# Designing an antibody Fv against the RRM domain of mitochondrial escape protein 2

How do you grip a helix that carries glutamates at one end, arginines at the other, and a tyrosine and a leucine between? That is the problem posed by the RRM domain of Candida glabrata mitochondrial escape protein 2. All structures and outcomes here are computed, and none has been tested experimentally.

Target: TTVIIKCQGPPLTEEEIYSLFRRYGTIIDIFPPNDTNKHFRVKYRSYRGAICAKNCVSGIEIHNTVLHLQYENV

Starting Fv: VH: EVQLVESGGGLVQPGGSLRLSCATSGYKGSLPYPHWVRQAPGKGLEWVASIDLLFGETNYNQRFKGRFTISLDKSKRTAYLQMNSLRAEDTAVYYCASEYRYYLDYWGQGTLVTVSS VL: DIQMTQSPSSLSASVGDRVTITCRASQSVEWDGEDLLHWYQQKPGKAPKVLISYASSLQSGVPSRFSGSGSGTDFTLTISSLQPEDFATYYCQHERDGVMTFGQGTKVEIK

This is the structural model for those sequences.
Amino acid sequence: TTVIIKCQGPPLTEEEIYSLFRRYGTIIDIFPPNDTNKHFRVKYRSYRGAICAKNCVSGIEIHNTVLHLQYENV
Amino acid sequence: EVQLVESGGGLVQPGGSLRLSCATSGYKGSLPYPHWVRQAPGKGLEWVASIDLLFGETNYNQRFKGRFTISLDKSKRTAYLQMNSLRAEDTAVYYCASEYRYYLDYWGQGTLVTVSS
Amino acid sequence: DIQMTQSPSSLSASVGDRVTITCRASQSVEWDGEDLLHWYQQKPGKAPKVLISYASSLQSGVPSRFSGSGSGTDFTLTISSLQPEDFATYYCQHERDGVMTFGQGTKVEIK
Repeated sequence: TTVIIKCQGPPLTEEEIYSLFRRYGTIIDIFPPNDTNKHFRVKYRSYRGAICAKNCVSGIEIHNTVLHLQYENV
Repeated sequence: EVQLVESGGGLVQPGGSLRLSCATSGYKGSLPYPHWVRQAPGKGLEWVASIDLLFGETNYNQRFKGRFTISLDKSKRTAYLQMNSLRAEDTAVYYCASEYRYYLDYWGQGTLVTVSS
Repeated sequence: DIQMTQSPSSLSASVGDRVTITCRASQSVEWDGEDLLHWYQQKPGKAPKVLISYASSLQSGVPSRFSGSGSGTDFTLTISSLQPEDFATYYCQHERDGVMTFGQGTKVEIK
């Protein structure tokens, strides 16, 4: 189960993403933005981690960046 | 590549204070999630403290009960360990290490702290 | 806090031997479907390095003679055929809510 993290404002680093999202469930992998996918993606072990992350984080401003979270439909 | 370099170790008298530094650098240019781990001569690893990158939330091994303080200066990419009221049992090599995925993936070479009269 | 107890505390072995080290946690180390139990190797005068994460996942560059198994509270590190470079101290480690705990270590010495 993967959450897409859209940064409105200055992007966070991968380490900052880990530091924030590690608390909602076991992170399996973090995929940084690239030329094709402009957003961080965080893969959780379970869908409950993804749900907790979205419910707790979406819409929050951190360091002048507003975070918008979506579930990845795959 | 991520590099962690500890400094600030040395000889200090019991009851004294010392501040350790952990300078960090890396290919990605970001600050790792820092931990301090110590190892007394001939003994095992003992976790000391960590600090959260975003909120500055700290965790401590309760064994040190307010004598040690971890802090972070993001602009200098440096973590610190302030050690007060030092005792002979605090003699150890102090390692700085970074956490990713719930284990410590990068370690410095350590800095020796000797507490002795 | 979770206590991590390794067994044995030390052992002597010959090149080619099969070595088994155990780590027992006082409570389950499971979090969100994963066993957060990791194994480190430390050679004299060096910082530790991680060998195995999540009980059984071998880190990149670590020889296949190393393996990990177990779940919940009981874990095993196995070296199938000991090599001269494997004489070191091995630690298990767990993390919960930002707090890390190491086992006391197992020293593997040449016989």

Numbering is sequential along each chain. Binder residues are marked VH or VL, and unmarked residues are the target's. Each round edits the parent, the best design so far.

1. Do VH Leu53Pro and VL Glu34Arg weaken or strengthen predicted binding? They weaken it greatly, leaving no reliable pose. In the parent, VH Leu53 in CDR-H2 lies against Glu15 and Ser19, its backbone hydrogen-bonding to Ser19, while VL Glu34 in CDR-L1 forms a salt bridge with Arg45. Proline could distort its loop, and arginine could repel Arg45.

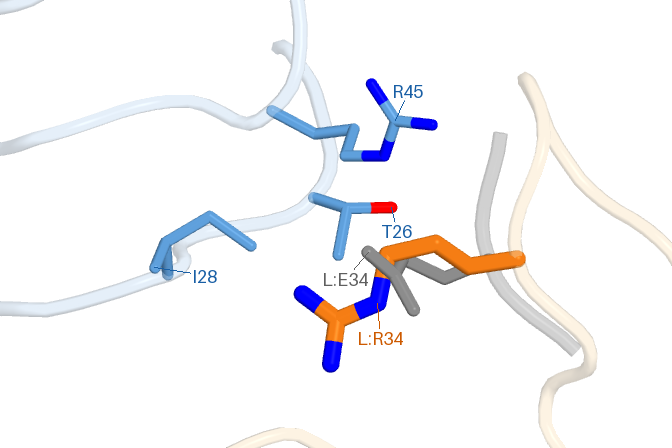
VL Glu34Arg, overlaid on the parent's pose near Thr26, Ile28 and Arg45, with the old side chain gray, the new one orange and target residues blue. In every panel, a dashed line is a polar contact in that particular model; only those that persist from model to model count as bonds in the text.

2. Are VH Tyr33Asn and VH Leu53Ala likely to strengthen binding? No, predicted binding is far weaker, with no dependable pose. The parent's VH Tyr33 in CDR-H1 covers Tyr18, Ser19 and Arg22. Both replacements are smaller, so they probably leave the helix poorly covered.

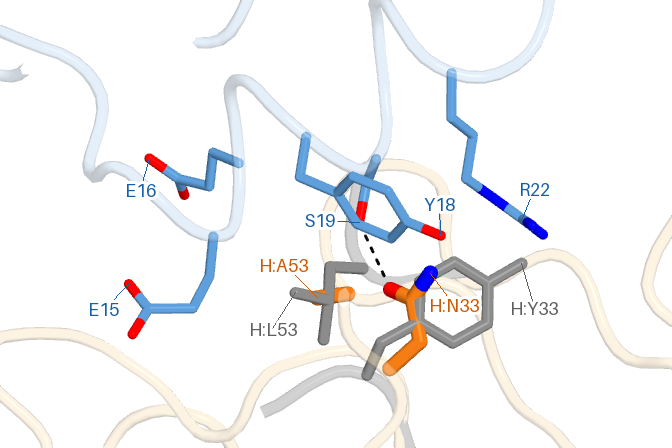
VH Tyr33Asn and Leu53Ala with Glu15, Glu16, Tyr18, Ser19 and Arg22.

3. Is the variant with VH Tyr33Lys and VH Glu57Lys a poorer binder than the parent? Yes, it is predicted to be much poorer, and its placement is uncertain. VH Tyr33 sits against Arg22, and VH Glu57 in CDR-H2 grazes Arg23, so both lysines plausibly meet like charges.

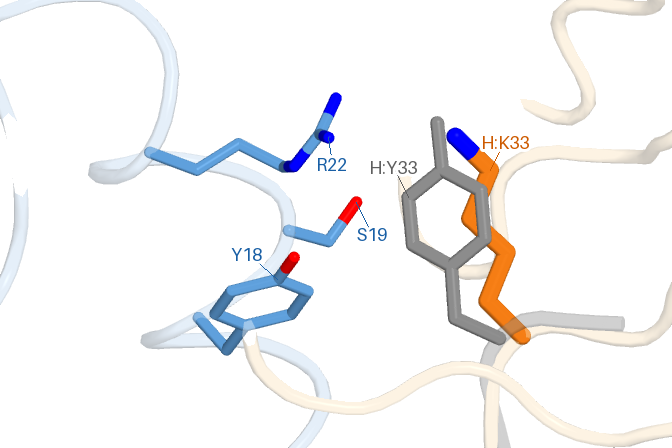
VH Tyr33Lys with Tyr18, Ser19 and Arg22.

4. Would I regret ordering VH Leu53Arg with VL Asp32Gly? Probably: computed binding falls steeply, and no convincing pose emerges. The parent's VL Asp32 in CDR-L1 hydrogen-bonds to Ser46 and the Thr26 backbone, and glycine has no side chain for that job. Arginine might suit nearby Glu15 in charge yet fit poorly in the leucine's place.

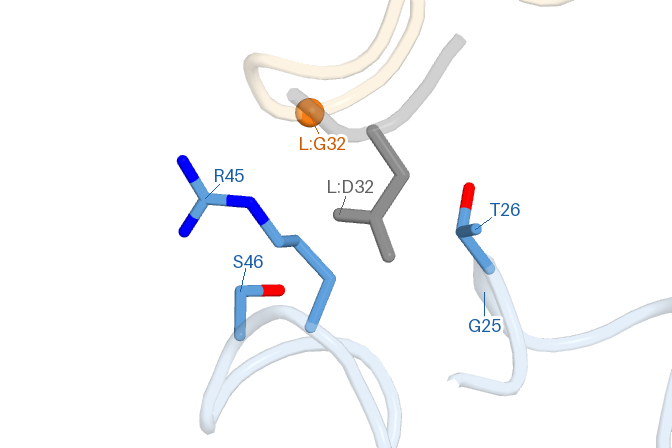
VL Asp32Gly, overlaid on the parent's pose near Gly25, Thr26, Arg45 and Ser46.

5. Could VH Leu54Ile give a tighter hold? Yes, the predicted hold is tighter, and this variant becomes the parent. Like leucine, the CDR-H2 isoleucine nestles against Glu16, Leu20 and Ile62. VH Leu53 gains contact with Glu16, while VH Lys28 loses its salt bridge to Glu14. Earlier branching may suit this largely hydrophobic patch, though the contacts do not settle why.

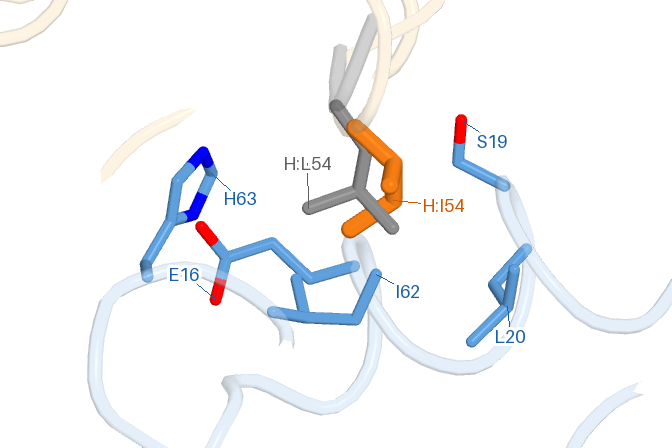
VH Leu54Ile with Glu16, Ser19, Leu20, Ile62 and His63.

6. Before I order VH Tyr100Phe, does it hurt binding? No, it is predicted to be essentially neutral, and the parent stays. This CDR-H3 ring still rests on Tyr18 and Ile30 but can no longer hydrogen-bond to Glu14. The hydroxyl appears dispensable.

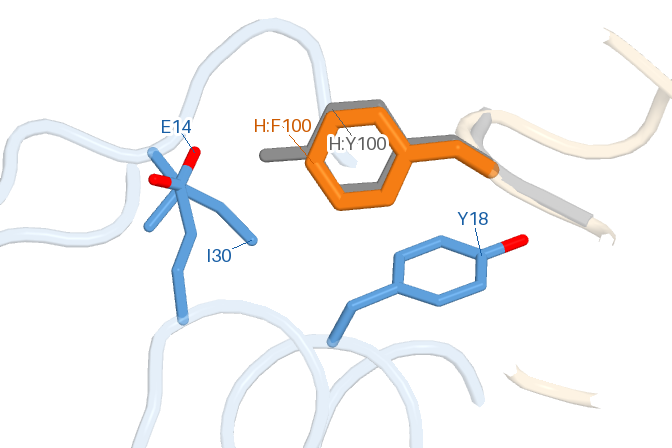
VH Tyr100Phe with Glu14, Tyr18 and Ile30.

7. Does VL Glu95Ser weaken or strengthen predicted binding? Neither, so it is not kept. The CDR-L3 glutamate forms a salt bridge with Arg22, whereas serine makes no lasting contact. VH Glu99 also pairs with Arg22, which may make the loss affordable.

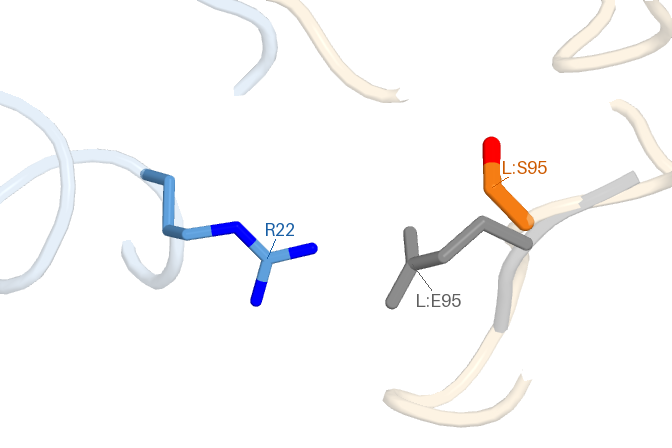
VL Glu95Ser with Arg22.

8. Are VH Tyr33Trp and VH Tyr100Val likely to strengthen binding? No, they are predicted to weaken it sharply. Tryptophan keeps the tyrosine's partners, but valine loses steady contact with Glu14, Tyr18 and Ile30. VH Leu53 slips off Glu16 and Ser19, and VH Arg101 loses its backbone hydrogen bond to Tyr18. The bulkier ring may displace its neighbours, but neither edit is tested alone.

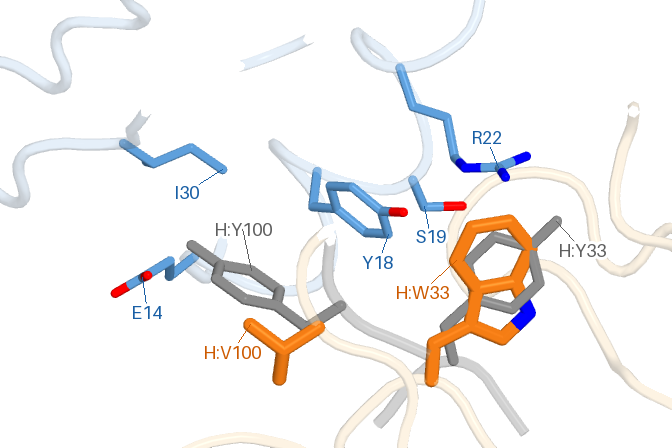
VH Tyr33Trp and Tyr100Val with Glu14, Tyr18, Ser19, Arg22 and Ile30.

9. Is the variant with VH Ser30Asn and VL Asp32Arg a poorer binder than the parent? Yes, far poorer in the prediction. VH position 30 in CDR-H1 only brushes the target with either side chain. VL Arg32 touches Gly25 but lacks the aspartate's hydrogen bonds to Thr26 and Ser46, making it the likelier cause.

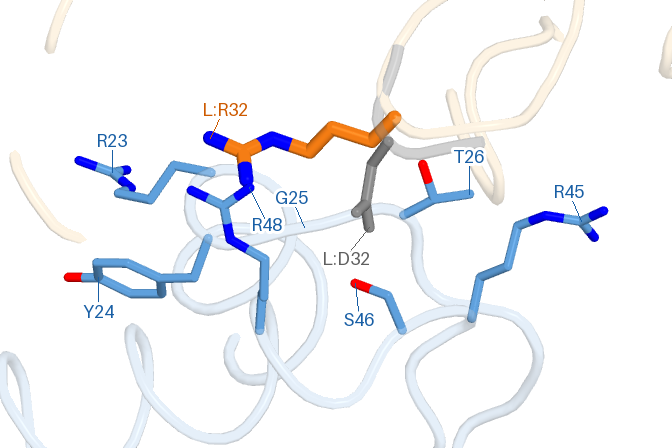
VL Asp32Arg with Gly25, Thr26, Arg45, Ser46 and their neighbours.

10. Would I regret ordering VH Lys28Asn with VH Tyr33Asp? Probably, since predicted binding is much worse. VH position 28 in CDR-H1 is peripheral before and after. VH Asp33 hydrogen-bonds to Ser19 and pairs with Arg22, but the ring's packing is gone, as are the links from VH Asp52 to Ser19 and VH Lys74 to Glu16. A matching charge seems a poor substitute for the ring.

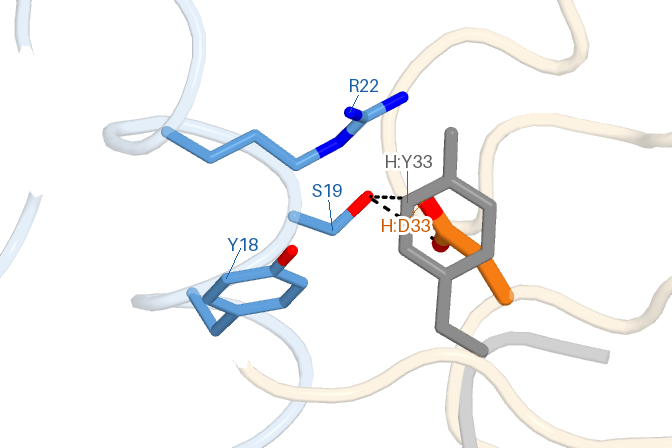
VH Tyr33Asp with Tyr18, Ser19 and Arg22.

11. Could VH Asp52Tyr and VH Tyr100Arg give a tighter hold? No, the modelled hold is far looser. In CDR-H2, VH Asp52 hydrogen-bonds to Ser19 and pairs with Arg23; tyrosine engages Arg22 instead, and VH Phe55 comes off Arg23. VH Arg100 only skims Glu14 and Tyr18. Losing the small acid may unsettle CDR-H2.

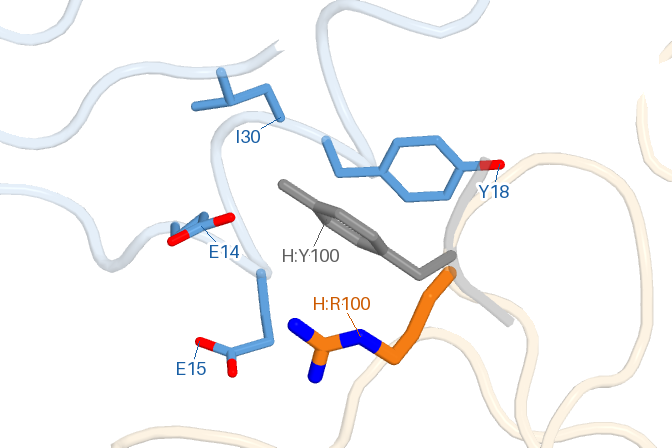
VH Tyr100Arg with Glu14, Glu15, Tyr18 and Ile30.

12. Before I order VH Lys28Tyr with VH Pro32Tyr, do they hurt binding? No, they are predicted to help, and both enter the parent. The old CDR-H1 residues hardly reach Glu15. VH Tyr28 finds no steady partner, but VH Tyr32 lies across Glu14, Glu15 and Tyr18 and hydrogen-bonds to Glu14. That probably explains the gain, even as VH Tyr33 withdraws from Tyr18 and Ser19.

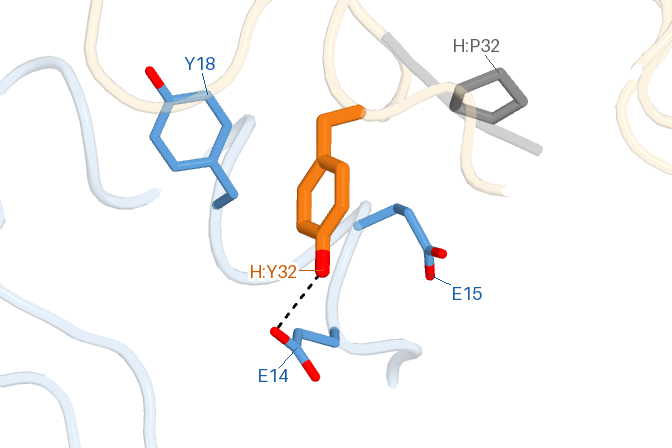
VH Pro32Tyr with Glu14, Glu15 and Tyr18.

13. Do VH Tyr100Trp and VL Glu34Asp weaken or strengthen predicted binding? Neither; it holds steady, and the parent stays. VH Tyr100 now contacts only Tyr18, and tryptophan adds Ile30. The shorter VL acid keeps the Arg45 salt bridge and hydrogen-bonds to Thr26. Both edits preserve the existing chemistry, which may be why little changes.

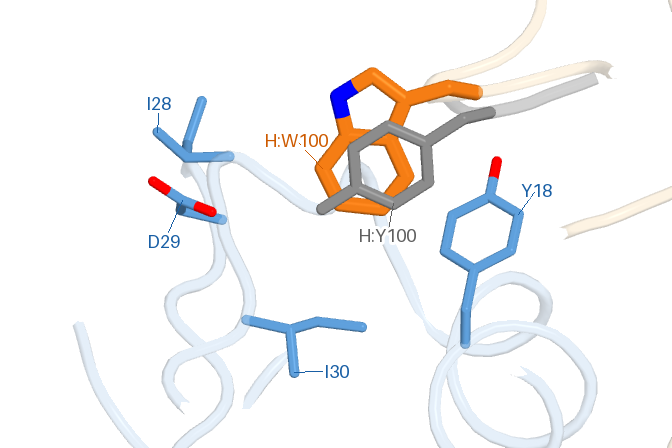
VH Tyr100Trp with Tyr18, Ile28, Asp29 and Ile30.

14. Are VH Tyr32Val and VH Glu99Asn likely to strengthen binding? No, predicted binding drops heavily, with no trustworthy pose. Valine lacks the tyrosine's reach and hydroxyl. Asparagine removes the CDR-H3 acid that hydrogen-bonds to Tyr18 and pairs with Arg22. Either loss could be responsible.

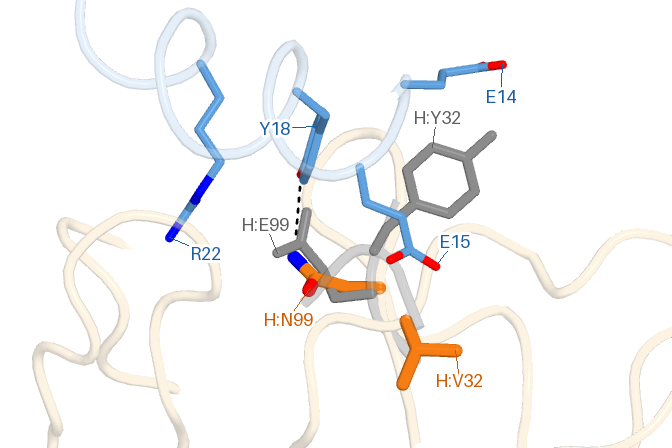
VH Tyr32Val and Glu99Asn with Glu14, Glu15, Tyr18 and Arg22.

15. Is the variant with VH Tyr100Arg and VH Tyr102Arg a poorer binder than the parent? No, it is predicted to be better, and both edits are kept. VH Arg100 scarcely touches Tyr18. VH Arg102, also in CDR-H3, retains hydrogen bonds to Tyr18 and the Arg22 backbone, loses those to Gly25 and Ile27, and puts a like charge near Arg22. These contacts do not explain the gain, though new packing elsewhere might: VH Tyr33 on Tyr18, VH Ile54 on Leu12 and VH Phe55 on Ile62. Since VH Arg100 is tolerated here, round 11 points more toward VH Asp52Tyr.

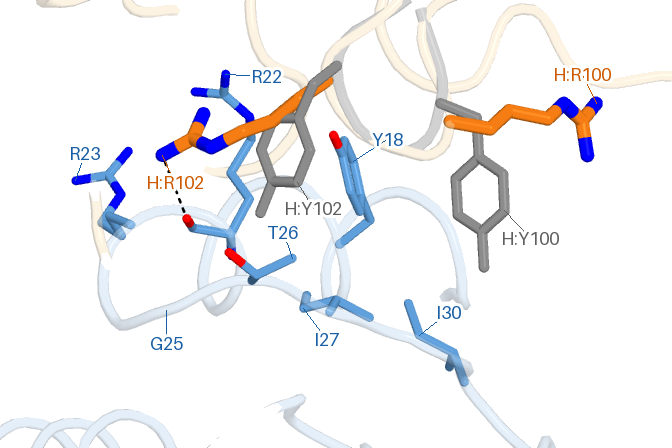
VH Tyr100Arg and Tyr102Arg with Tyr18, Arg22, Gly25, Ile27, Ile30 and their neighbours.

The round 15 design is the best overall, with a confidently modelled interface and far better predicted binding than the start. It carries VH Lys28Tyr, Pro32Tyr, Leu54Ile, Tyr100Arg and Tyr102Arg, with VL unchanged.

Final Fv: VH: EVQLVESGGGLVQPGGSLRLSCATSGYYGSLYYPHWVRQAPGKGLEWVASIDLIFGETNYNQRFKGRFTISLDKSKRTAYLQMNSLRAEDTAVYYCASERRRYLDYWGQGTLVTVSS VL: DIQMTQSPSSLSASVGDRVTITCRASQSVEWDGEDLLHWYQQKPGKAPKVLISYASSLQSGVPSRFSGSGSGTDFTLTISSLQPEDFATYYCQHERDGVMTFGQGTKVEIK

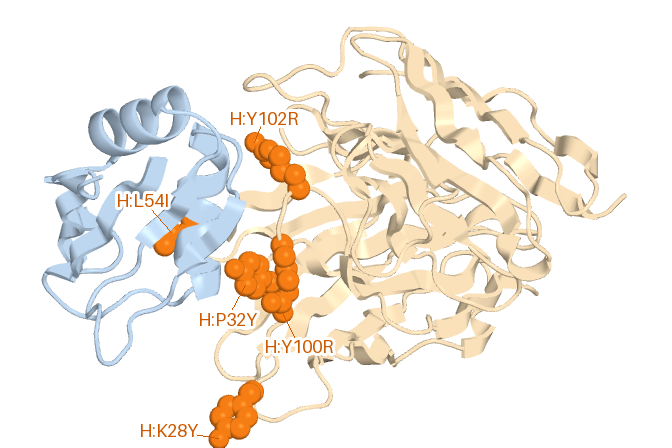
The final complex, with the target pale blue, the binder pale orange and side chains that differ from the start as orange spheres.

What does this target want? The predictions favor tyrosines at VH 32 and 33 over Glu14, Tyr18 and Arg22, and hydrophobic VH Leu53, Ile54 and Phe55 along the helix and the Leu20–Ile62 patch. They favor acids at VH 52 for Arg23, VH 99 for Tyr18 and Arg22, VL 32 for the Thr26 loop and VL 34 for Arg45. VH 100 and VL 95 appear more forgiving, and VH 102 accepts arginine alongside VH Arg100.

The predictions argue against replacing VH Tyr33 or Leu53, or removing the acids at VH 52, VH 99, VL 32 and VL 34. Those changes all come in paired edits, so the case against any single one remains an inference.